# Design review: a minibinder against RelE

The target is the translation repressor RelE from Pseudomonadota.

Target sequence: MTLQVVWTQTARLDLLEIIRYIAERSPGAARTIKNAIQAAPQSAAIAPYLYRHGRIPGTREIVVHPNYVVIYAVETDRIEVLNVLHARQCYPFV

Starting binder sequence: RPFYTLEELFEINKENLEAFKKEKEKAEKNKDKFSKEYIEGLKEAIAIIAQFMKMIEEEMAAQ

Predicted complex (target, then binder):
């Protein structure tokens, strides 16, 4: 029942950039937010279809933080974390 | 442009929390069909979602 969690290269880079940005201001906050973002797909792995569909067709969204959303897709044997995006400001439009 | 407002983020997580709680209740009532690992996993997911809601509430209060 629990699917494997796989992070795409894009999603890993999204997370790295977010954590780097926050760590410049507060290393403790960066760790807390990193842990929350990493925990979100684990919650989806148990019941991958309970989270709502994302705005991107074929994806679902986990709101992990007021400013960040995890985007994932369900595959046969795993979930794939596709992106970590700002919940209230969209790149590259900002 | 943003995907969600703080109010929308809170409501989405509230809906998710209720969905996971209902799934856990279903599994607990049908233990012949659902493993202990599944039920414990749902408890862990509920805790994770509750933490997301707490962080969103704190952000809303800081406005």
């Amino acid at each position: 029942m629990t699917l494997q969690v796989v992070w795409t290269q894009t999603a890993r880079l999204d997370l790295l950039e977010i954590i780097r940005y926050i760590a410049e201001r507060s290393p403790g906050a960066a760790r807390t937010i990193k842990n929350a973002i990493q925990a979100a797909p684990q919650s989806a792995a148990i019941a991958p279809y309970l989270y709502r569909h994302g705005r991107i067709p074929g994806t679902r969204e986990i709101v992990v933080h007021p400013n960040y959303v995890v985007i994932y897709a369900v595959e046969t044997d795993r979930i794939e974390v596709l992106n970590v995006l700002h919940a209230r400001q969209c790149y590259p439009f900002v | 442009r943003p995907f969600y407002t703080l109010e929308e983020l809170f409501e989405i997580n509230k809906e998710n929390l209720e969905a996971f709680k209902k799934e856990k209740e279903k599994a607990e009532k049908n233990k012949d069909k659902f493993s202990k690992e599944y039920i414990e996993g749902l408890k862990e997911a509920i805790a994770i979602i509750a933490q997301f809601m707490k962080m969103i509430e704190e952000e809303m209060a800081a406005q």

All structures and binding outcomes here are computed predictions, not measurements.

## 1. F3Y and F20D

Where F3Y and F20D are made, the binder's predicted affinity falls sharply. In the starting binder, loop residue Phe3 rests on target Arg55 and Leu85, while Phe20 in helix 1 covers target Ala47, Leu50 and Tyr51. The candidate cannot be placed reliably. A charge on that largely nonpolar patch is a plausible cause, but the mutations are not separated.

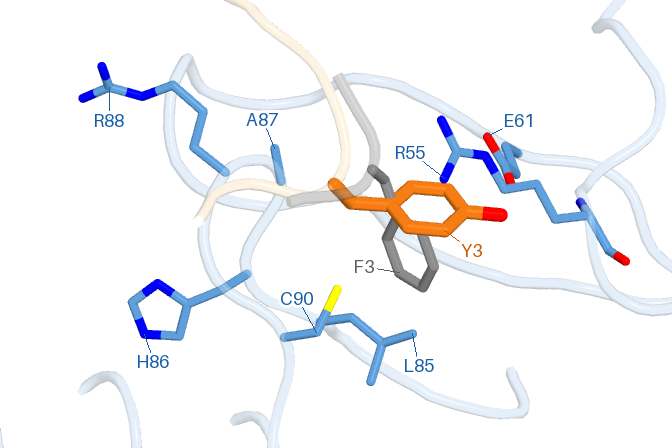
F3Y laid onto the earlier pose near target Arg55 and Leu85, with the old side chain gray, the new one orange and target residues blue. These views use one predicted model apiece and draw its polar contacts as dashes; only those that persist from model to model count as bonds in the text.

## 2. P2E

Modeling suggests that, with P2E, the binder retains its affinity. Glutamate lies against target Arg88 as the loop proline does, without forming a salt bridge to it. Contacts elsewhere are both gained and lost, and the starting design stays.

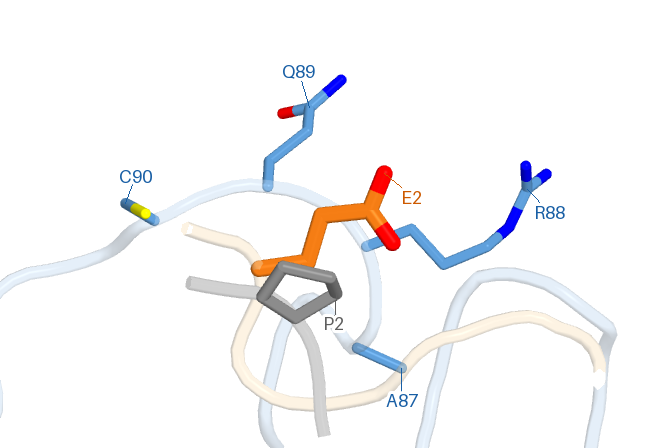
P2E beside target Ala87, Arg88 and Gln89.

## 3. Y38R

Predicted binding under Y38R is improved. Tyr38 in binder helix 2 leans on target Met1 and Ile46, whereas arginine hydrogen-bonds to the Ile46 backbone. That bond may supply the gain, along with a new contact between binder Phe3 and target Asn67. The mutation is carried forward.

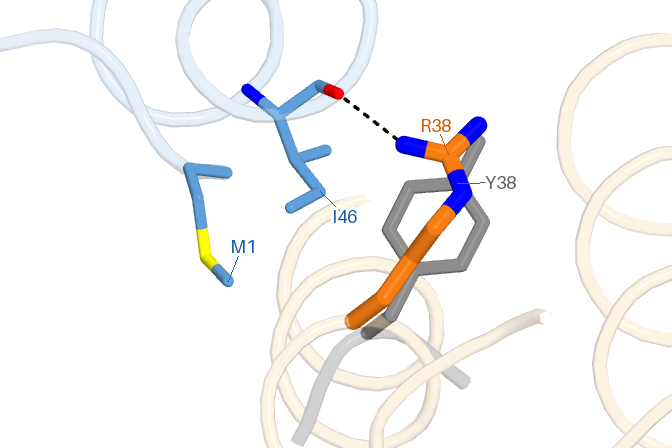
Y38R with target Met1 and Ile46.

## 4. L9F and F52V

The L9F and F52V candidate is predicted to bind far more tightly than the best design so far. In binder helix 1, Phe9 keeps leucine's contacts with target Val64, His65 and Pro66, though not Val63. In helix 2, Val52 only grazes target Ala36 and Val64, where phenylalanine sat against both and Ala40. Shrinking one side chain may make room for the other's ring, although neither can be credited alone. Both are kept.

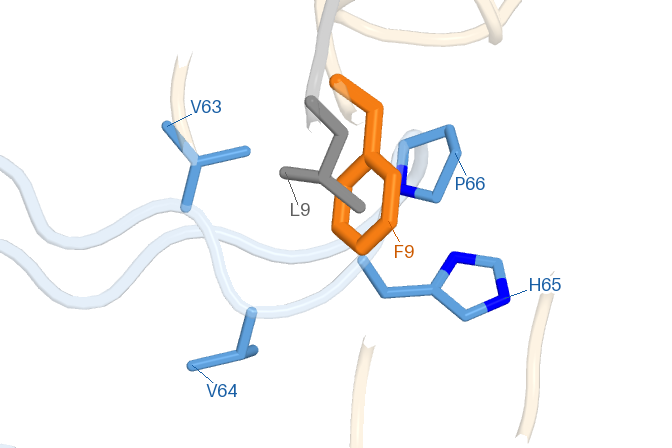
L9F against target Val63 through Pro66.

## 5. A45S and M55W

With A45S and M55W, the complex is expected to form much less readily. In binder helix 2, Ser45 turns a faint contact with target Ser43 into a hydrogen bond. Trp55 keeps target Thr32 but trades Ala29 and Ile33 for Ala36, His65 and Pro66. Binder Ile48 and Gln51 lose contacts, so the bulky indole may displace the helix, though the serine could also be costly. Neither is kept.

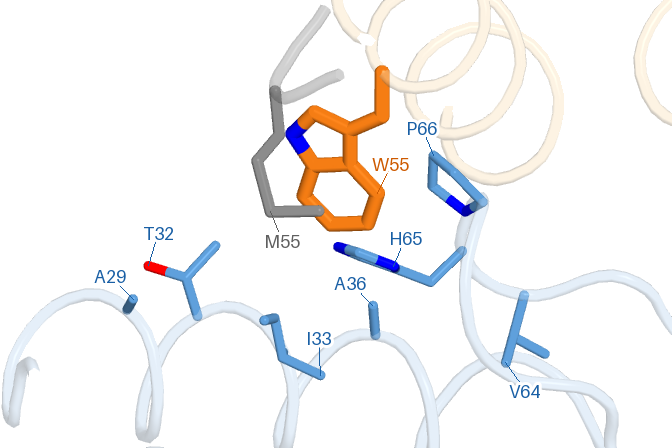
M55W among target Thr32, Ala36, His65 and Pro66.

## 6. F3R and N16H

Where F3R and N16H are made, modeled affinity drops steeply, and no dependable pose emerges. In the best design so far, Phe3 nestles among target Asn67, Val69, Leu85, His86, Ala87 and Tyr91, and Asn16 in helix 1 meets target Leu50 and Tyr51. Charged arginine probably suits the ring's pocket poorly, but histidine may contribute too.

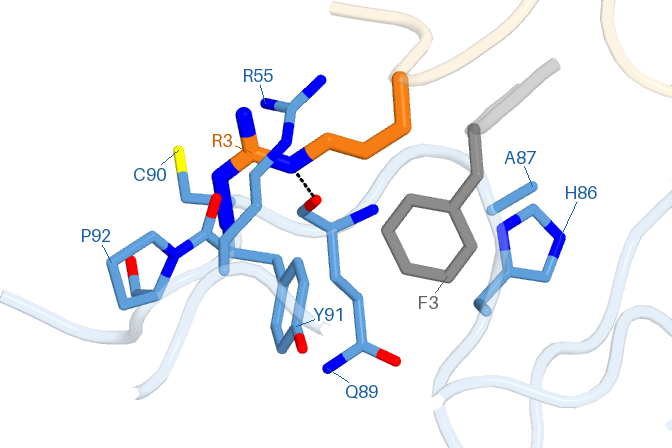
F3R near target Arg55, His86, Ala87 and Tyr91.

## 7. N16Q

Modeling suggests that N16Q costs the binder much of its affinity. Glutamine keeps target Tyr51 but loses Leu50, and binder helix 2 gives up contacts with target Thr32 and Ala36. These modest changes do not readily explain so large a penalty for one extra methylene.

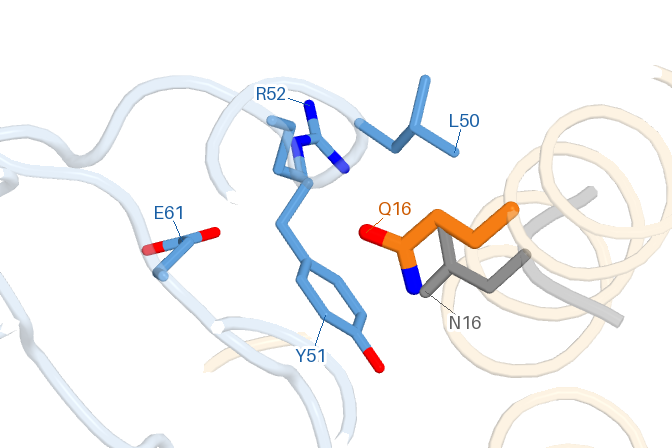
N16Q beside target Leu50, Tyr51 and Arg52.

## 8. N16L and G41F

Under N16L and G41F, predicted binding is impaired. Binder Leu16 holds target Tyr51 but not Leu50. In binder helix 2, Gly41 only brushes target Ile46, while phenylalanine spreads over Ser43, Ile46 and Ala47. Binder Asn13 loses its hydrogen bond to the target Val63 backbone, so the added surface comes with a possible cost elsewhere.

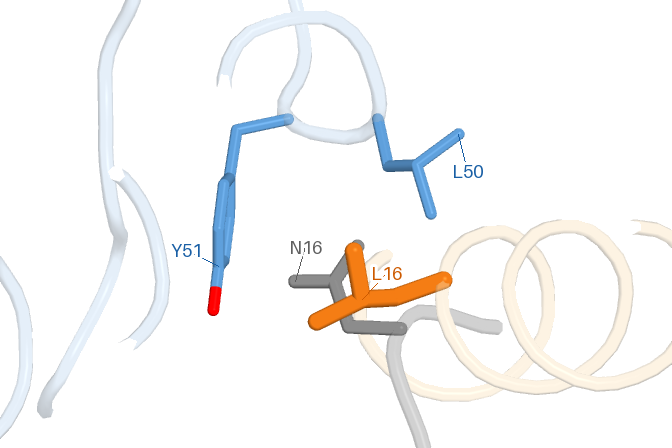
N16L with target Leu50 and Tyr51.

## 9. F20V

The F20V candidate is predicted to bind far less tightly than the best design so far. Binder Phe20 spans target Ser43, Leu50 and Tyr51, and with valine the binder's placement becomes uncertain. This single mutation suggests that hydrophobicity is not enough here and that the ring's reach matters.

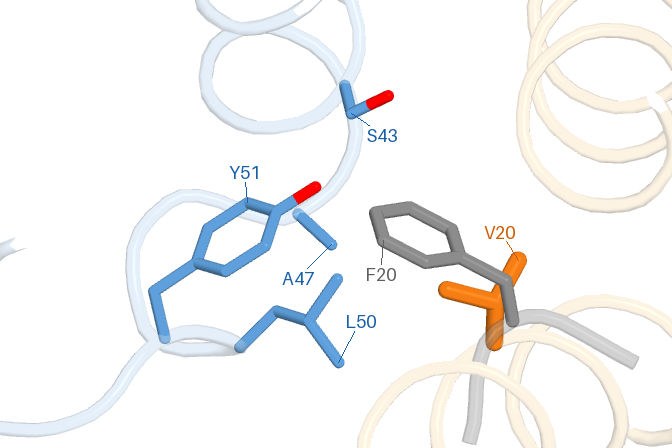
F20V facing target Ser43, Ala47, Leu50 and Tyr51.

## 10. N16L

With N16L alone, the complex is expected to form about as readily. Leucine, close to asparagine in shape, touches both target Leu50 and Tyr51. Binder Asn13 again loses its hydrogen bond, this time with no net penalty, which points to G41F as the liability in candidate 8. N16L is not adopted.

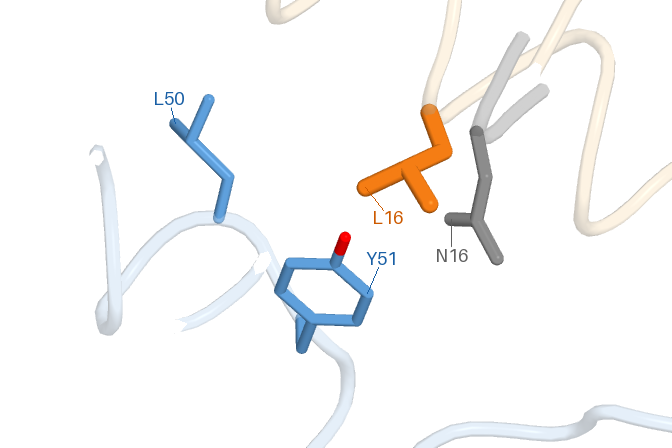
N16L next to target Leu50 and Tyr51.

## 11. V52Y

Where V52Y is made, predicted affinity climbs. Valine scarcely reaches the target, but tyrosine lies against its Ala36, Ala40 and Val64 and hydrogen-bonds to the backbone of both alanines. Their small side chains likely leave room for a ring and access for its hydroxyl. This becomes the best design so far.

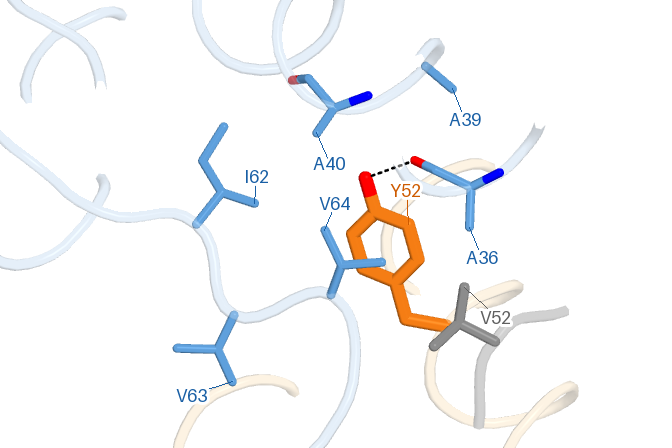
V52Y among target Ala36, Ala40 and Val64.

## 12. R38Y and M55N

Modeling suggests that, with R38Y and M55N, the binder gains affinity. The restored Tyr38 rests on target Ile46 in place of arginine's hydrogen bond. Binder Asn55 touches only target Thr32, where methionine also reached Ile33, Ala36 and His65. The contacts do not explain the gain, and both mutations go forward.

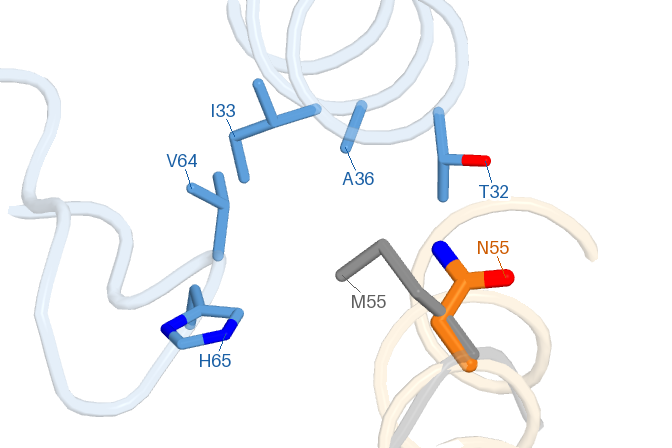
M55N near target Thr32, Ile33, Ala36 and His65.

## 13. Y4D and Y52V

Predicted binding under Y4D and Y52V is severely impaired, and the pose changes. Tyr4 in the binder's loop hydrogen-bonds to target Arg55 and Glu61 and lies on Val63. Aspartate makes no lasting contact, perhaps because Glu61 repels it. Binder Val52 keeps only target Ala36 and loses the hydrogen bonds, so two anchors are disturbed at once.

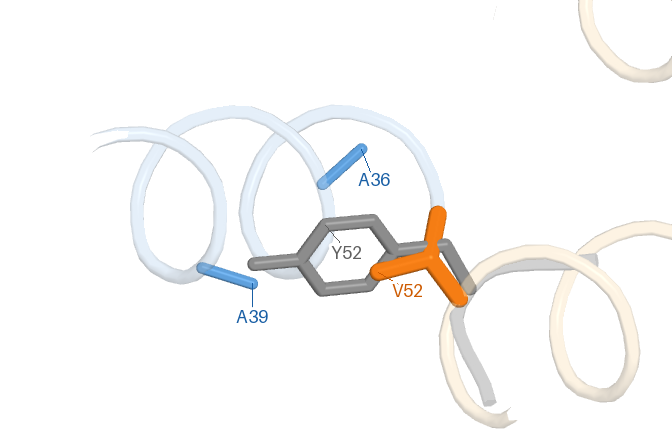
Y52V near target Ala36 and Ala39, with the old binder laid onto the new pose.

## 14. G41I and A45S

The G41I and A45S candidate is computed to bind much less tightly than the best design so far. Binder Ile41 presses on target Ile46, which glycine only skims, while Ser45 largely loses alanine's contact with target Ser43. Binder Ile48 and Ile49 lose target Ser43 and Tyr51, respectively. Bulk at position 41 may wedge helix 2 away, but A45S also appears in unfavorable candidate 5.

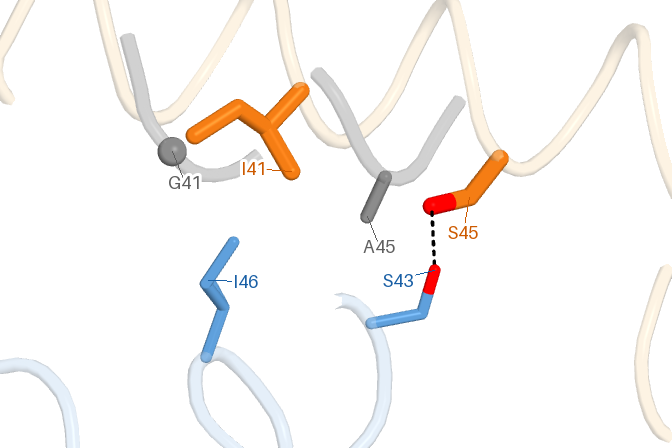
G41I and A45S opposite target Ser43 and Ile46.

## 15. F3V and Y4W

With F3V and Y4W, the complex is expected to form far less readily. Binder Val3 leaves the phenylalanine pocket for target Arg88, and binder Trp4 moves in against target Val69, Leu85, Ala87 and Tyr91. Refilling the pocket apparently does not compensate for a rearranged loop that lacks tyrosine's hydrogen bonds to target Arg55 and Glu61.

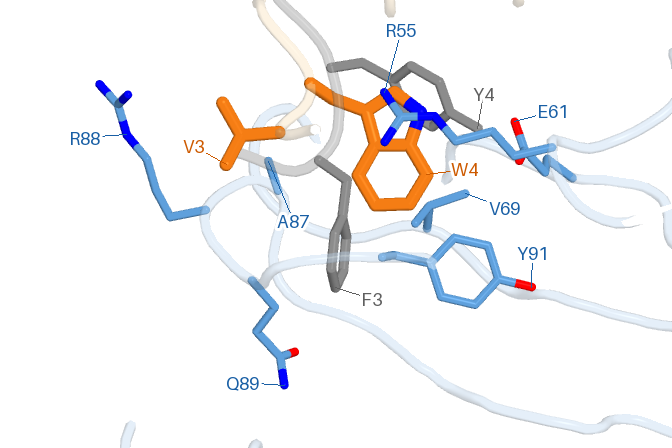
F3V and Y4W near target Arg55, Val69, Arg88 and Tyr91, with the old binder laid onto the new pose.

## 16. L6Y and A19H

Where L6Y and A19H are made, predicted affinity is preserved. In binder helix 1, Tyr6 meets target Pro66 more fully than leucine does, and His19, like alanine, hardly reaches target Leu50. Both positions seem peripheral, and neither mutation is kept.

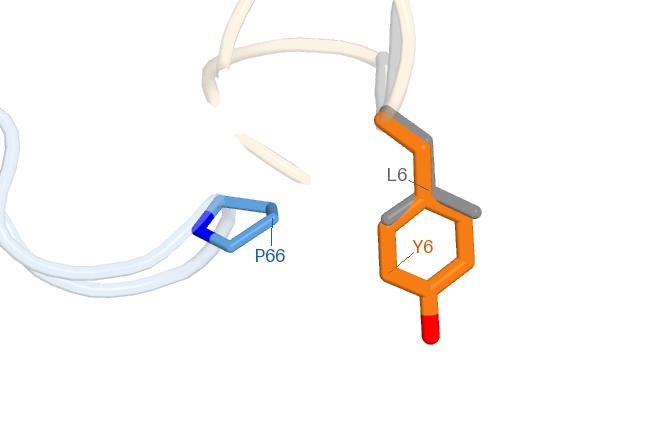
L6Y beside target Pro66.

## 17. Y4W and F20Y

Modeling suggests that, with Y4W and F20Y, the binder loses affinity. Trp4 keeps the backbone pairing with target Pro66 but lacks tyrosine's hydrogen bonds to Arg55 and Glu61. Binder Tyr20 retains the ring's contacts and adds hydrogen bonds to the backbone of target Ser43 and Ala47. The loop's lost bonds are the likelier cause, though neither mutation is tested alone.

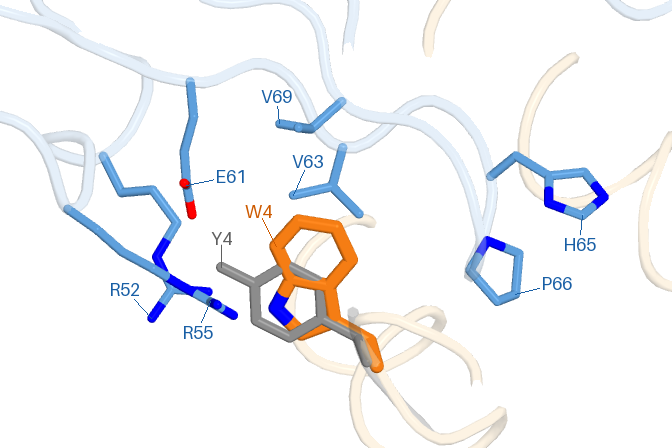
Y4W among target Arg55, Glu61, Val63 and Pro66.

## 18. A45I and Y52S

Under A45I and Y52S, predicted binding is impaired. Binder Ile45 adds target Ile46 to alanine's contact with Ser43, but binder Ser52 has no stable hold on the target. Serine is probably too short to put its hydroxyl where tyrosine does. The pair is dropped.

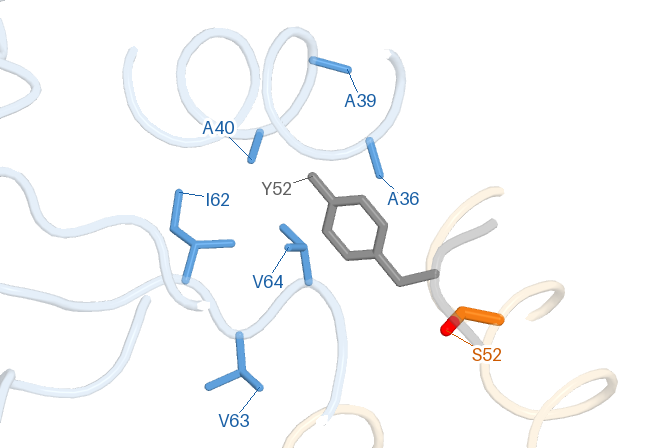
Y52S opposite target Ala36, Ala40 and Val64.

## The final design and what RelE wants

Candidate 12 is the best overall, with far stronger predicted binding than the start. Its net mutations are L9F, F52Y and M55N.

Final binder sequence: RPFYTLEEFFEINKENLEAFKKEKEKAEKNKDKFSKEYIEGLKEAIAIIAQYMKNIEEEMAAQ

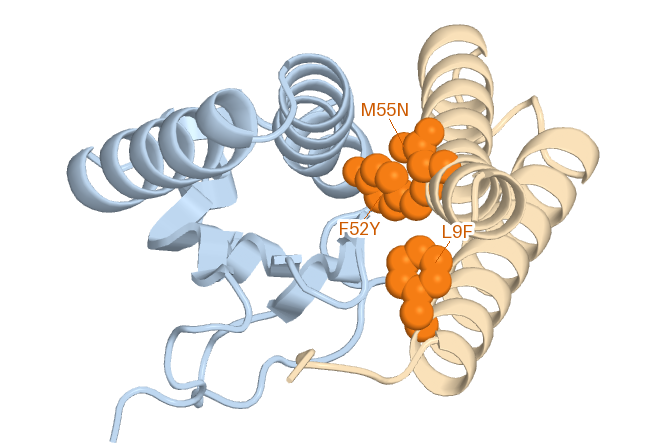
The final complex, with the target pale blue, the binder pale orange and side chains that differ from the start as orange spheres.

The predictions favor a binder built on aromatic anchors. In its loop, Phe3 fills the pocket around target Val69, Leu85 and Tyr91, and Tyr4 hydrogen-bonds to target Arg55 and Glu61. In helix 1, Phe9 covers target Val63 through Pro66, and Phe20 covers the patch around target Leu50 and Tyr51. In helix 2, Tyr52 combines ring packing with hydrogen bonds to the target backbone at Ala36 and Ala40. Single mutations support positions 20 and 52, while the other anchors rest on paired mutations and contacts.

Between the anchors, the predictions favor compact binder residues: asparagine or leucine at 16, glycine at 41, alanine at 45 and asparagine at 55. They disfavor shrinking or charging the anchors, glutamine at 16 and bulk at 41. On paired evidence only, they also disfavor tryptophan at 4 or 55 and serine at 45.